# Editing a nanobody against molybdopterin converting factor subunit 1

The binder covers a patch of molybdopterin converting factor subunit 1, a bacterial protein, made of a charged stretch of helix, neighboring strands with exposed nonpolar side chains, and loops that include the C-terminal tail.

Target: MIKVKLIYFSRIREVIGKSSEEISVKSKIVGDLIEELQDIGREYEVLKGKEFKVYFAVDQKLLTDLDSSICGAKEIAFFPPMTGG

Starting nanobody: QVQLQESGGGLVQPGGSLRLSCAASGDLSNLDAMGWYRQSPGKQRELVATIFDDGDTFHVYSVKGRFTISRENAKNAWYLQMNSLKPEDTGVYYCHAGFRGGRDSWGQGTQVTVSS

The predicted pose of the binder on its target:
């Protein structure tokens, strides 16, 4: 279990209904974290990127690979596309 | 249509400061993300910082603590305050506007050169 702060921006904040939260998770990579969050509520489906691509940053480092490690991370941010491409 | 115009670039010594301005005009309905990107020679354009319509900001790690994005809603403008500039900050800086629904717009770019 790791304790991490999750931060939600813009449309993702609106869908999830929170600006941030601190939770304990067992996942070690971003993709597994997104699947683990599905157990909390259906609003977290937005993070799967089906409506629009979801970007994330681990400790302010912008990443796109779902295999990105979250081990040792203090915060993970999720946000919508900031460009149209 | 939306037009974006950057200003405030220039030549500065390492450790110096610059403030970039972006003025937006046109149809700003559903504006969601207002940002700054930069492109160094031979590299891809990269995000520097974004301010969202709700006021939240995100800065990439390489500029954390040195650059601050801000917005002036009454003037449809956003700014990048760049302090403690380093030679690696050299590049063309573009302002960017992203809208709900996926459309976006870019400025033409302003050159920032950090050199002794």
């Amino acid at each position: 279990m790791i304790k991490v702060k999750l931060i939600y921006f813009s449309r993702i904040r609106e869908v999830i209904g929170k600006s941030s939260e601190e939770i304990s998770v067992k996942s070690k990579i971003v993709g597994d974290l997104i699947e683990e969050l599905q157990d909390i509520g259906r609003e977290y489906e937005v993070l799967k990127g089906k409506e629009f691509k979801v970007y994330f940053a681990v400790d302010q480092k912008l990443l796109t690979d779902l295999d990105s490690s979250i081990c040792g991370a203090k915060e993970i941010a999720f946000f919508p596309p900031m460009t149209g491409g | 249509q939306v037009q974006l115009q950057e200003s405030g670039g220039g030549l500065v010594q390492p450790g110096g400061s610059l403030r970039l301005s972006c003025a937006a005009s046109g149809d700003l309905s559903n504006l969601d993300a207002m940002g700054w990107y930069r492109q160094s020679p031979g590299k891809q354009r990269e995000l520097v910082a974004t301010i969202f319509d709700d006021g939240d900001t995100f800065h990439v790690y390489s500029v954390k603590g040195r650059f601050t994005i801000s917005r002036e809603n009454a003037k449809n403008a956003w700014y990048l305050q760049m302090n403690s500039l380093k030679p690696e900050d050299t590049g063309v800086y573009y302002c960017h506007a992203g809208f709900r629904g996926g459309r976006d717009s870019w400025g033409q770019g302003t050159q920032v050169t950090v050199s002794s």

Residues are numbered sequentially along each chain, with no antibody numbering scheme. All structures and effects described here come from computer prediction, not measurement. Each mutant is made from, and compared with, the running best.

## 1. F58W

The binder's Phe58, in CDR2, rests against the target's Ala57, Gln60 and Phe79. Replacing it with tryptophan is predicted to impair binding. The mutant cannot be placed reliably on the target, perhaps because the larger ring does not fit.

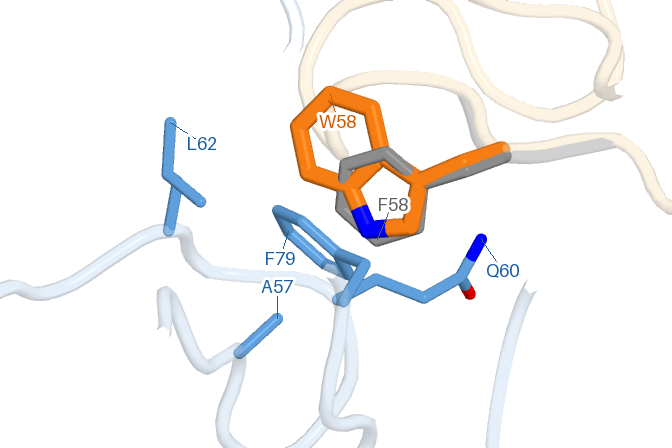
F58W overlaid on the earlier pose near Ala57, Gln60 and Phe79, with the old side chain gray, the new one orange and target residues blue. Each close-up shows one of several predicted models, with close polar atoms joined by dashes; only those that persist from model to model count as bonds in the text.

## 2. R100K

Arg100 in the binder's CDR3 forms a salt bridge with the target's Glu14 and lies against the like-charged Arg11. With lysine, predicted affinity is lower. No dependable pose emerges, so positive charge alone seems insufficient here.

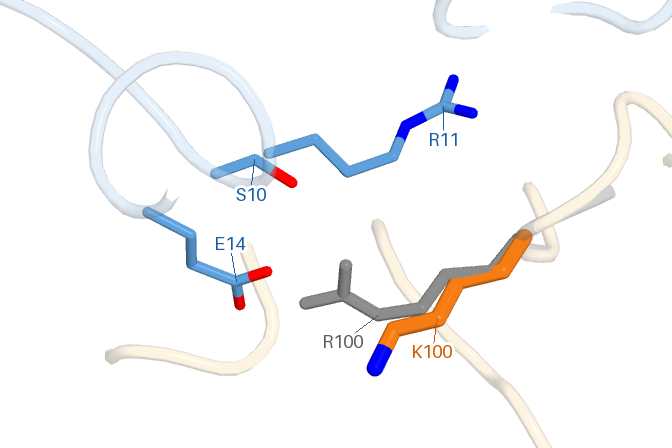
R100K overlaid on the earlier pose near the target's Arg11 and Glu14.

## 3. D54S

Serine replaces the binder's Asp54, a CDR2 residue salt-bridged to the target's Arg13. The calculation disfavors the edit. The binding mode becomes uncertain, plausibly because a neutral side chain cannot maintain the charge pair.

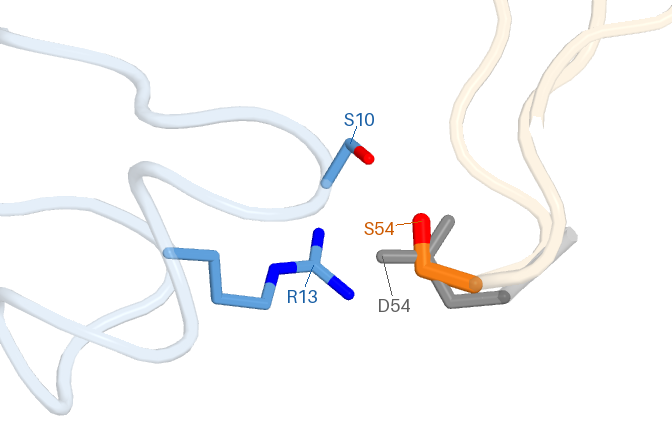
D54S overlaid on the earlier pose near the target's Ser10 and Arg13.

## 4. F58I

Isoleucine takes the place of the binder's Phe58 against the target's Ala57, Gln60 and Phe79. This is predicted to be harmful. There is no trustworthy pose, but a short, branched side chain may cover this surface less well than a flat ring.

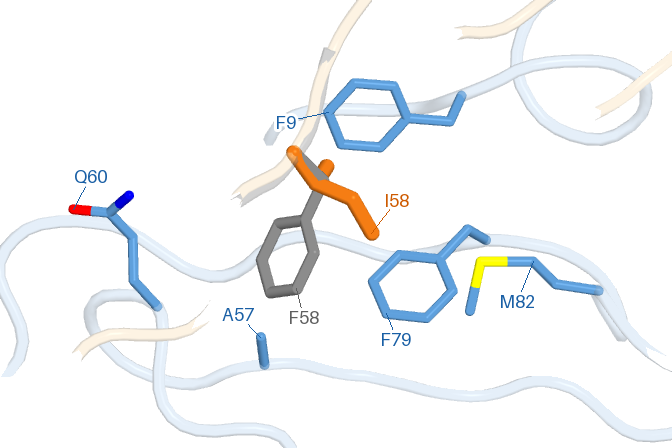
F58I overlaid on the earlier pose near the target's Ala57, Gln60 and Phe79.

## 5. D104S

The binder's Asp104, in CDR3, touches the target's Thr83 and hydrogen-bonds to the backbone of Gly84. Serine is predicted to destabilize the complex. The docking is unresolved; the shorter side chain may fail to reach the tail.

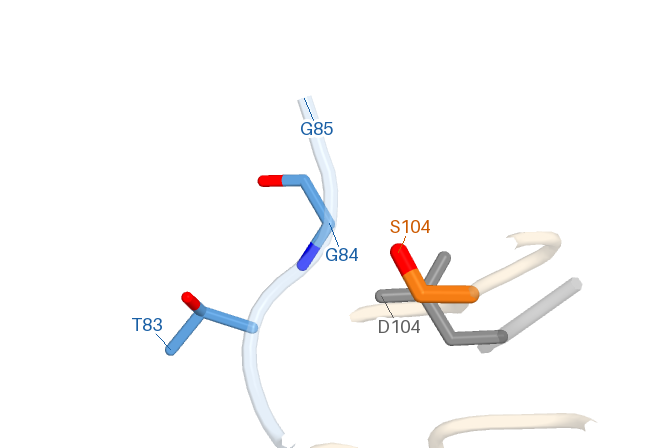
D104S beside the target's Thr83, Gly84 and Gly85.

## 6. F58L

Leucine now stands in for the binder's Phe58, which contacts the target's Ala57, Gln60 and Phe79. Predicted affinity is lower, and the pose is again unreliable. Together with isoleucine, this suggests that the site needs a particular shape as well as hydrophobicity.

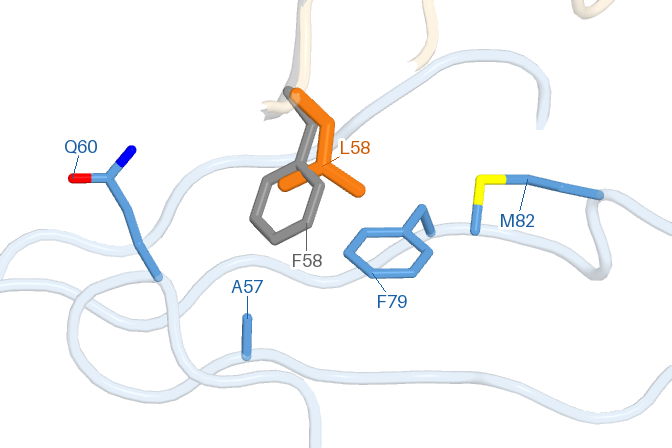
F58L overlaid on the earlier pose near the target's Ala57, Gln60 and Phe79.

## 7. A33F

Ala33 in the binder's CDR1 sits against the target's Met82. Phenylalanine here is disfavored by the calculation. No convincing complex results, possibly because a ring crowds the space that suited a methyl group.

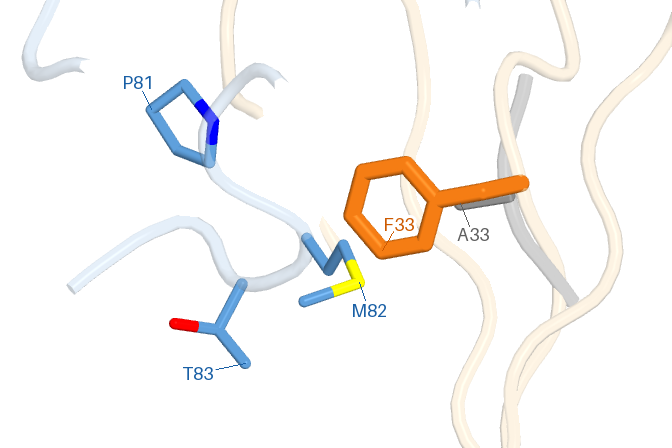
A33F overlaid on the earlier pose near the target's Pro81, Met82 and Thr83.

## 8. T50V

The binder's Thr50, in CDR2, also touches the target's Met82. Changing it to valine is predicted to improve binding, and T50V enters the running best. Valine keeps the contact with nearly the same shape, but swaps a hydroxyl for a methyl, which probably suits the nonpolar methionine better.

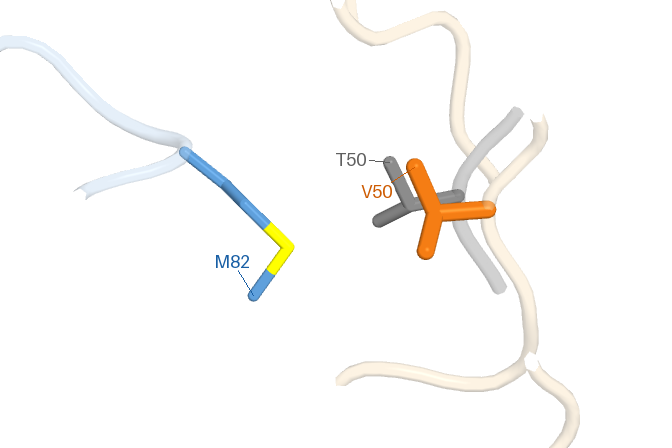
T50V beside the target's Met82.

## 9. R100Y

Tyrosine replaces the binder's Arg100, which in the running best pairs with the target's Glu14. Predicted affinity is much lower. The mutant has no well-defined pose; in this background, tyrosine apparently does not make up for the salt bridge.

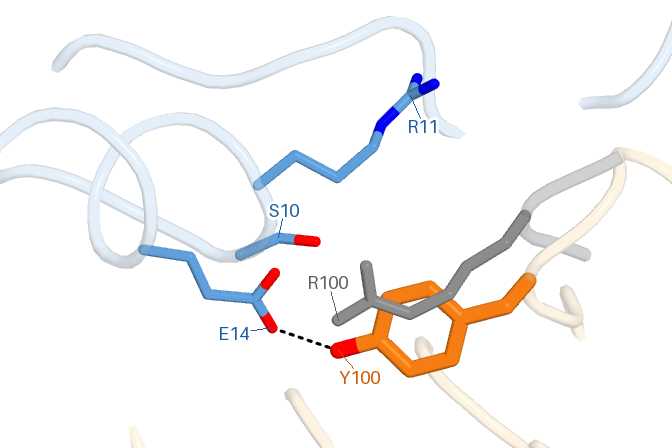
R100Y near the target's Ser10, Arg11 and Glu14.

## 10. D32E

Asp32 in the binder's CDR1 hydrogen-bonds to the target's Ser10. Lengthening it to glutamate is predicted to stabilize the complex, so D32E is carried forward. Glu32 keeps that bond and adds a salt bridge to the target's Arg11, which the extra methylene likely brings within reach.

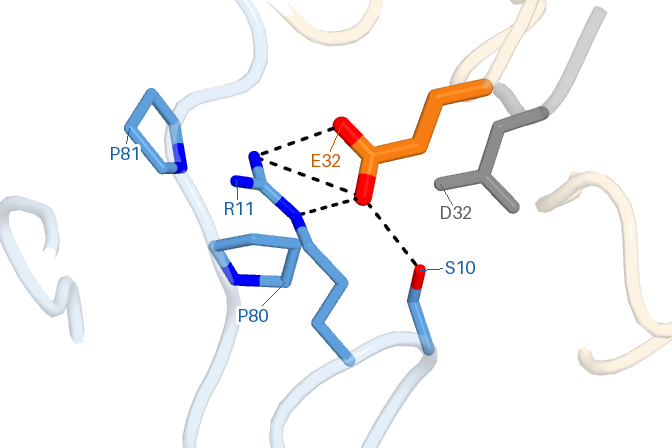
D32E beside the target's Ser10 and Arg11.

## 11. R100D

Aspartate reverses the charge of the binder's Arg100, which bridges to the target's Glu14 and sits close to Arg11. The calculation strongly disfavors this mutant and cannot settle on its placement. An acid might complement Arg11, but it could also repel Glu14 and the binder's own Glu32.

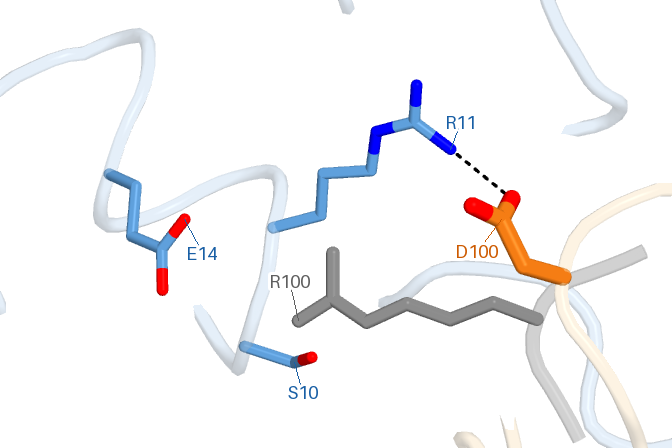
R100D near the target's Ser10, Arg11 and Glu14.

## 12. R100Y

Tyrosine is tried again, now with Glu32 in the binder, where Arg100 still pairs with the target's Glu14 near Arg11. This time predicted affinity is higher, and the edit is kept. Tyr100 lies against Arg11, giving up the salt bridge but removing a like-charge encounter.

Only D32E distinguishes this from mutant 9. Glu32 may hold Arg11 where the ring can meet it, or supply enough anchoring that the Glu14 pair is dispensable. An edit's predicted effect can depend on the rest of the sequence.

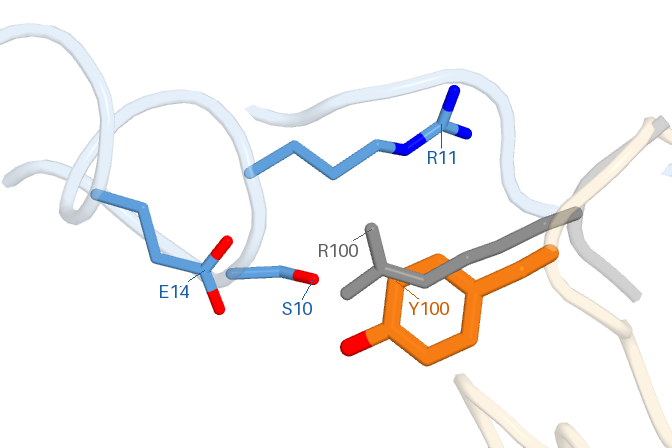
R100Y in the Glu32 background, near the target's Arg11 and Glu14.

## 13. D56S

The binder's Asp56, in CDR2, touches the target's Phe9 and forms a salt bridge with Arg13. Serine is predicted to be helpful and joins the running best. It retains the Phe9 contact and loses the bridge. With the binder's Asp54 already serving Arg13, another charge beside a nonpolar ring may cost more in desolvation than it returns.

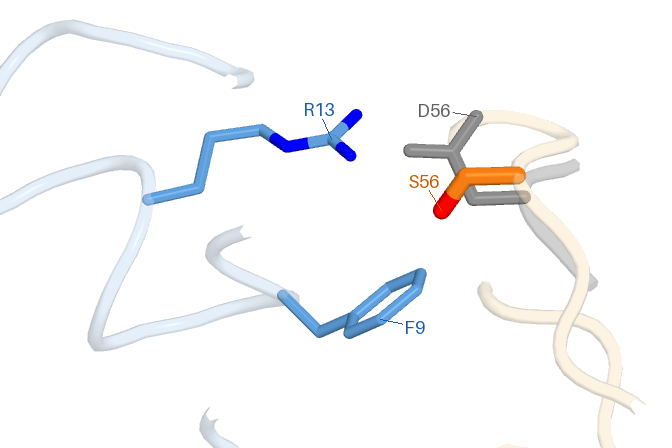
D56S beside the target's Phe9 and Arg13.

## 14. S56G

Glycine removes the side chain of the binder's Ser56, which contacts the target's Phe9. Predicted affinity is about the same, and serine stays. Gly56 only grazes Phe9 and Arg13, while the binder's Asp54 gains contact with the target's Arg13 and Ser10 backbone, and its Phe52 reaches the target's Pro80. These gains may offset the loss.

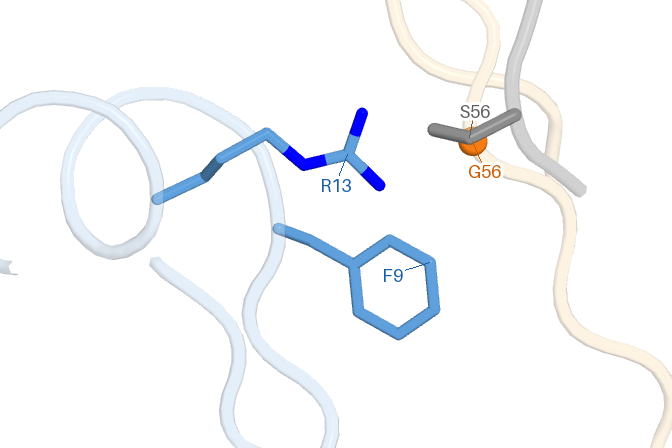
S56G beside the target's Phe9 and Arg13.

## 15. H96N

His96 in the binder's CDR3 hydrogen-bonds to the backbone of the target's Met82 and rests on Thr83. Asparagine is predicted to be harmless but no advance, so histidine remains. Asn96 makes little contact with either residue, and the binder's Phe52 picks up the target's Pro80. The histidine's hydrogen bond seems not to be essential.

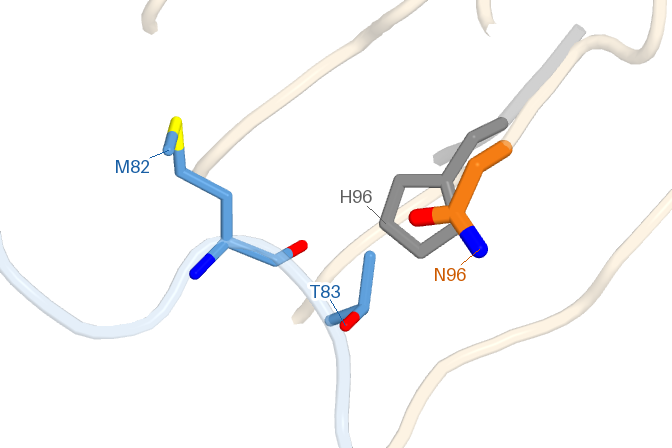
H96N beside the target's Met82 and Thr83.

## 16. H96Y

Tyrosine replaces the binder's His96 at the target's Met82 backbone and Thr83. The edit is predicted to impair binding. Tyr96 touches both residues without the hydrogen bond. The binder's Asp104 loses its contact with Thr83, although Glu32 and Phe52 gain the target's Pro80. Since asparagine is tolerated without that bond, bulk disturbing the tail is the likelier cause.

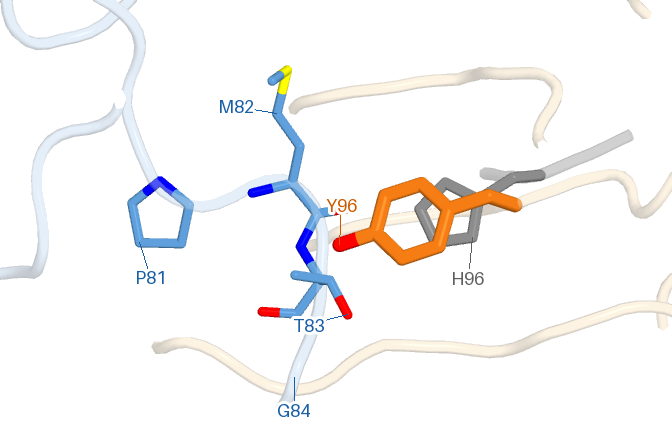
H96Y beside the target's Met82, Thr83 and Gly84.

## 17. F58Y

This edit adds a hydroxyl to the binder's Phe58, which now contacts the target's Phe9, Ala57, Gln60 and Phe79. It is predicted to destabilize the complex greatly. Tyr58 keeps those contacts, reaches Ala77 and hydrogen-bonds to the Gln60 backbone. However, the binder's His59 and Lys64 lose their hydrogen bonds to Gln60, and its Tyr61 leaves the target's Lys61. Accommodating the hydroxyl seems to disrupt the pairing along this loop.

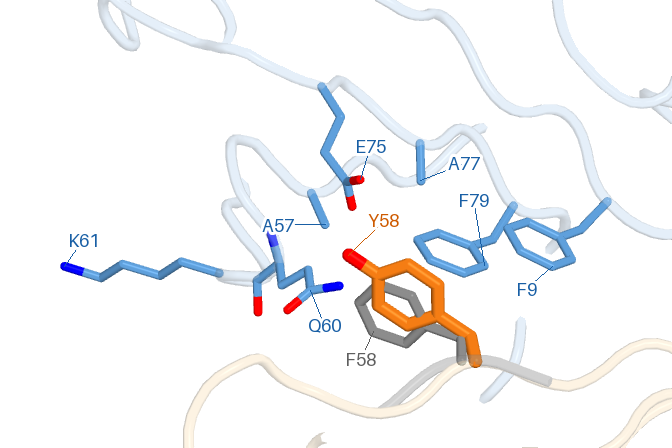
F58Y among the target's Phe9, Ala57, Gln60, Ala77 and Phe79.

## 18. V50G

The binder's Val50, lying against the target's Met82, becomes glycine. Predicted affinity is far lower. Gly50 scarcely meets Met82; the binder's Leu47 gains that contact but loses the target's Leu62. Binder residues Glu32 and Phe58 also lose packing on the target's Ser10 and Phe9, respectively. Removing valine probably leaves a hollow that unsettles the wider interface.

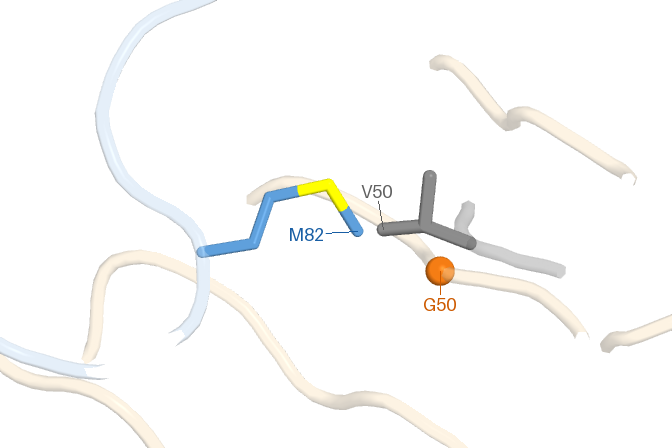
V50G beside the target's Met82.

## What this target asks of a binder

The overall best design carries D32E/T50V/D56S/R100Y. Its predicted affinity is far higher than that of the starting nanobody, and its interface is modelled with confidence.

Final nanobody: QVQLQESGGGLVQPGGSLRLSCAASGDLSNLEAMGWYRQSPGKQRELVAVIFDDGSTFHVYSVKGRFTISRENAKNAWYLQMNSLKPEDTGVYYCHAGFYGGRDSWGQGTQVTVSS

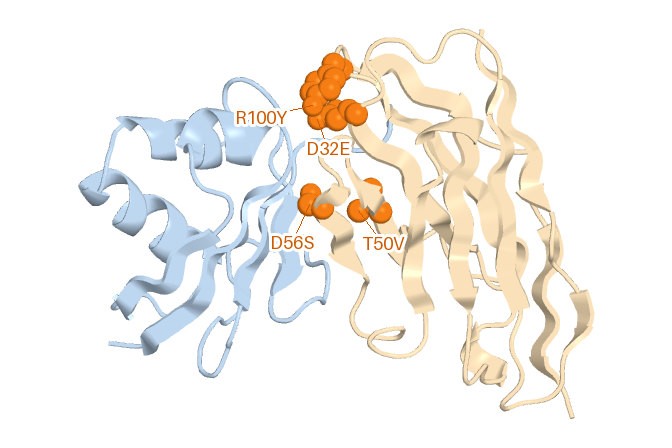
The final complex, with the target pale blue, the binder pale orange and side chains that differ from the start as orange spheres.

The predictions favor a closely fitted nonpolar center. The binder's Phe52 and Phe58 cover the target's Phe9 and Phe79, and phenylalanine outperforms every alternative tried at 58. The target's Met82 is best met by valine at binder position 50, with 33 kept small.

At the target's helix, they favor glutamate at binder position 32 for Arg11 and aspartate at 54 for Arg13. Position 56 does better small and neutral. Tyrosine at 100 is favored only alongside Glu32.

At the edges, the binder's His59, Tyr61 and Lys64 hydrogen-bond to the target's Gln60. The target's tail is held by the binder's Tyr37, Trp106, Asp104 and His96, though asparagine serves about as well at 96.

The calculations argue against large rings at 33 or 96, glycine at 50, serine at 54 or 104, lysine or aspartate at 100, and new contacts gained at the expense of the hydrogen bonds to the target's Gln60.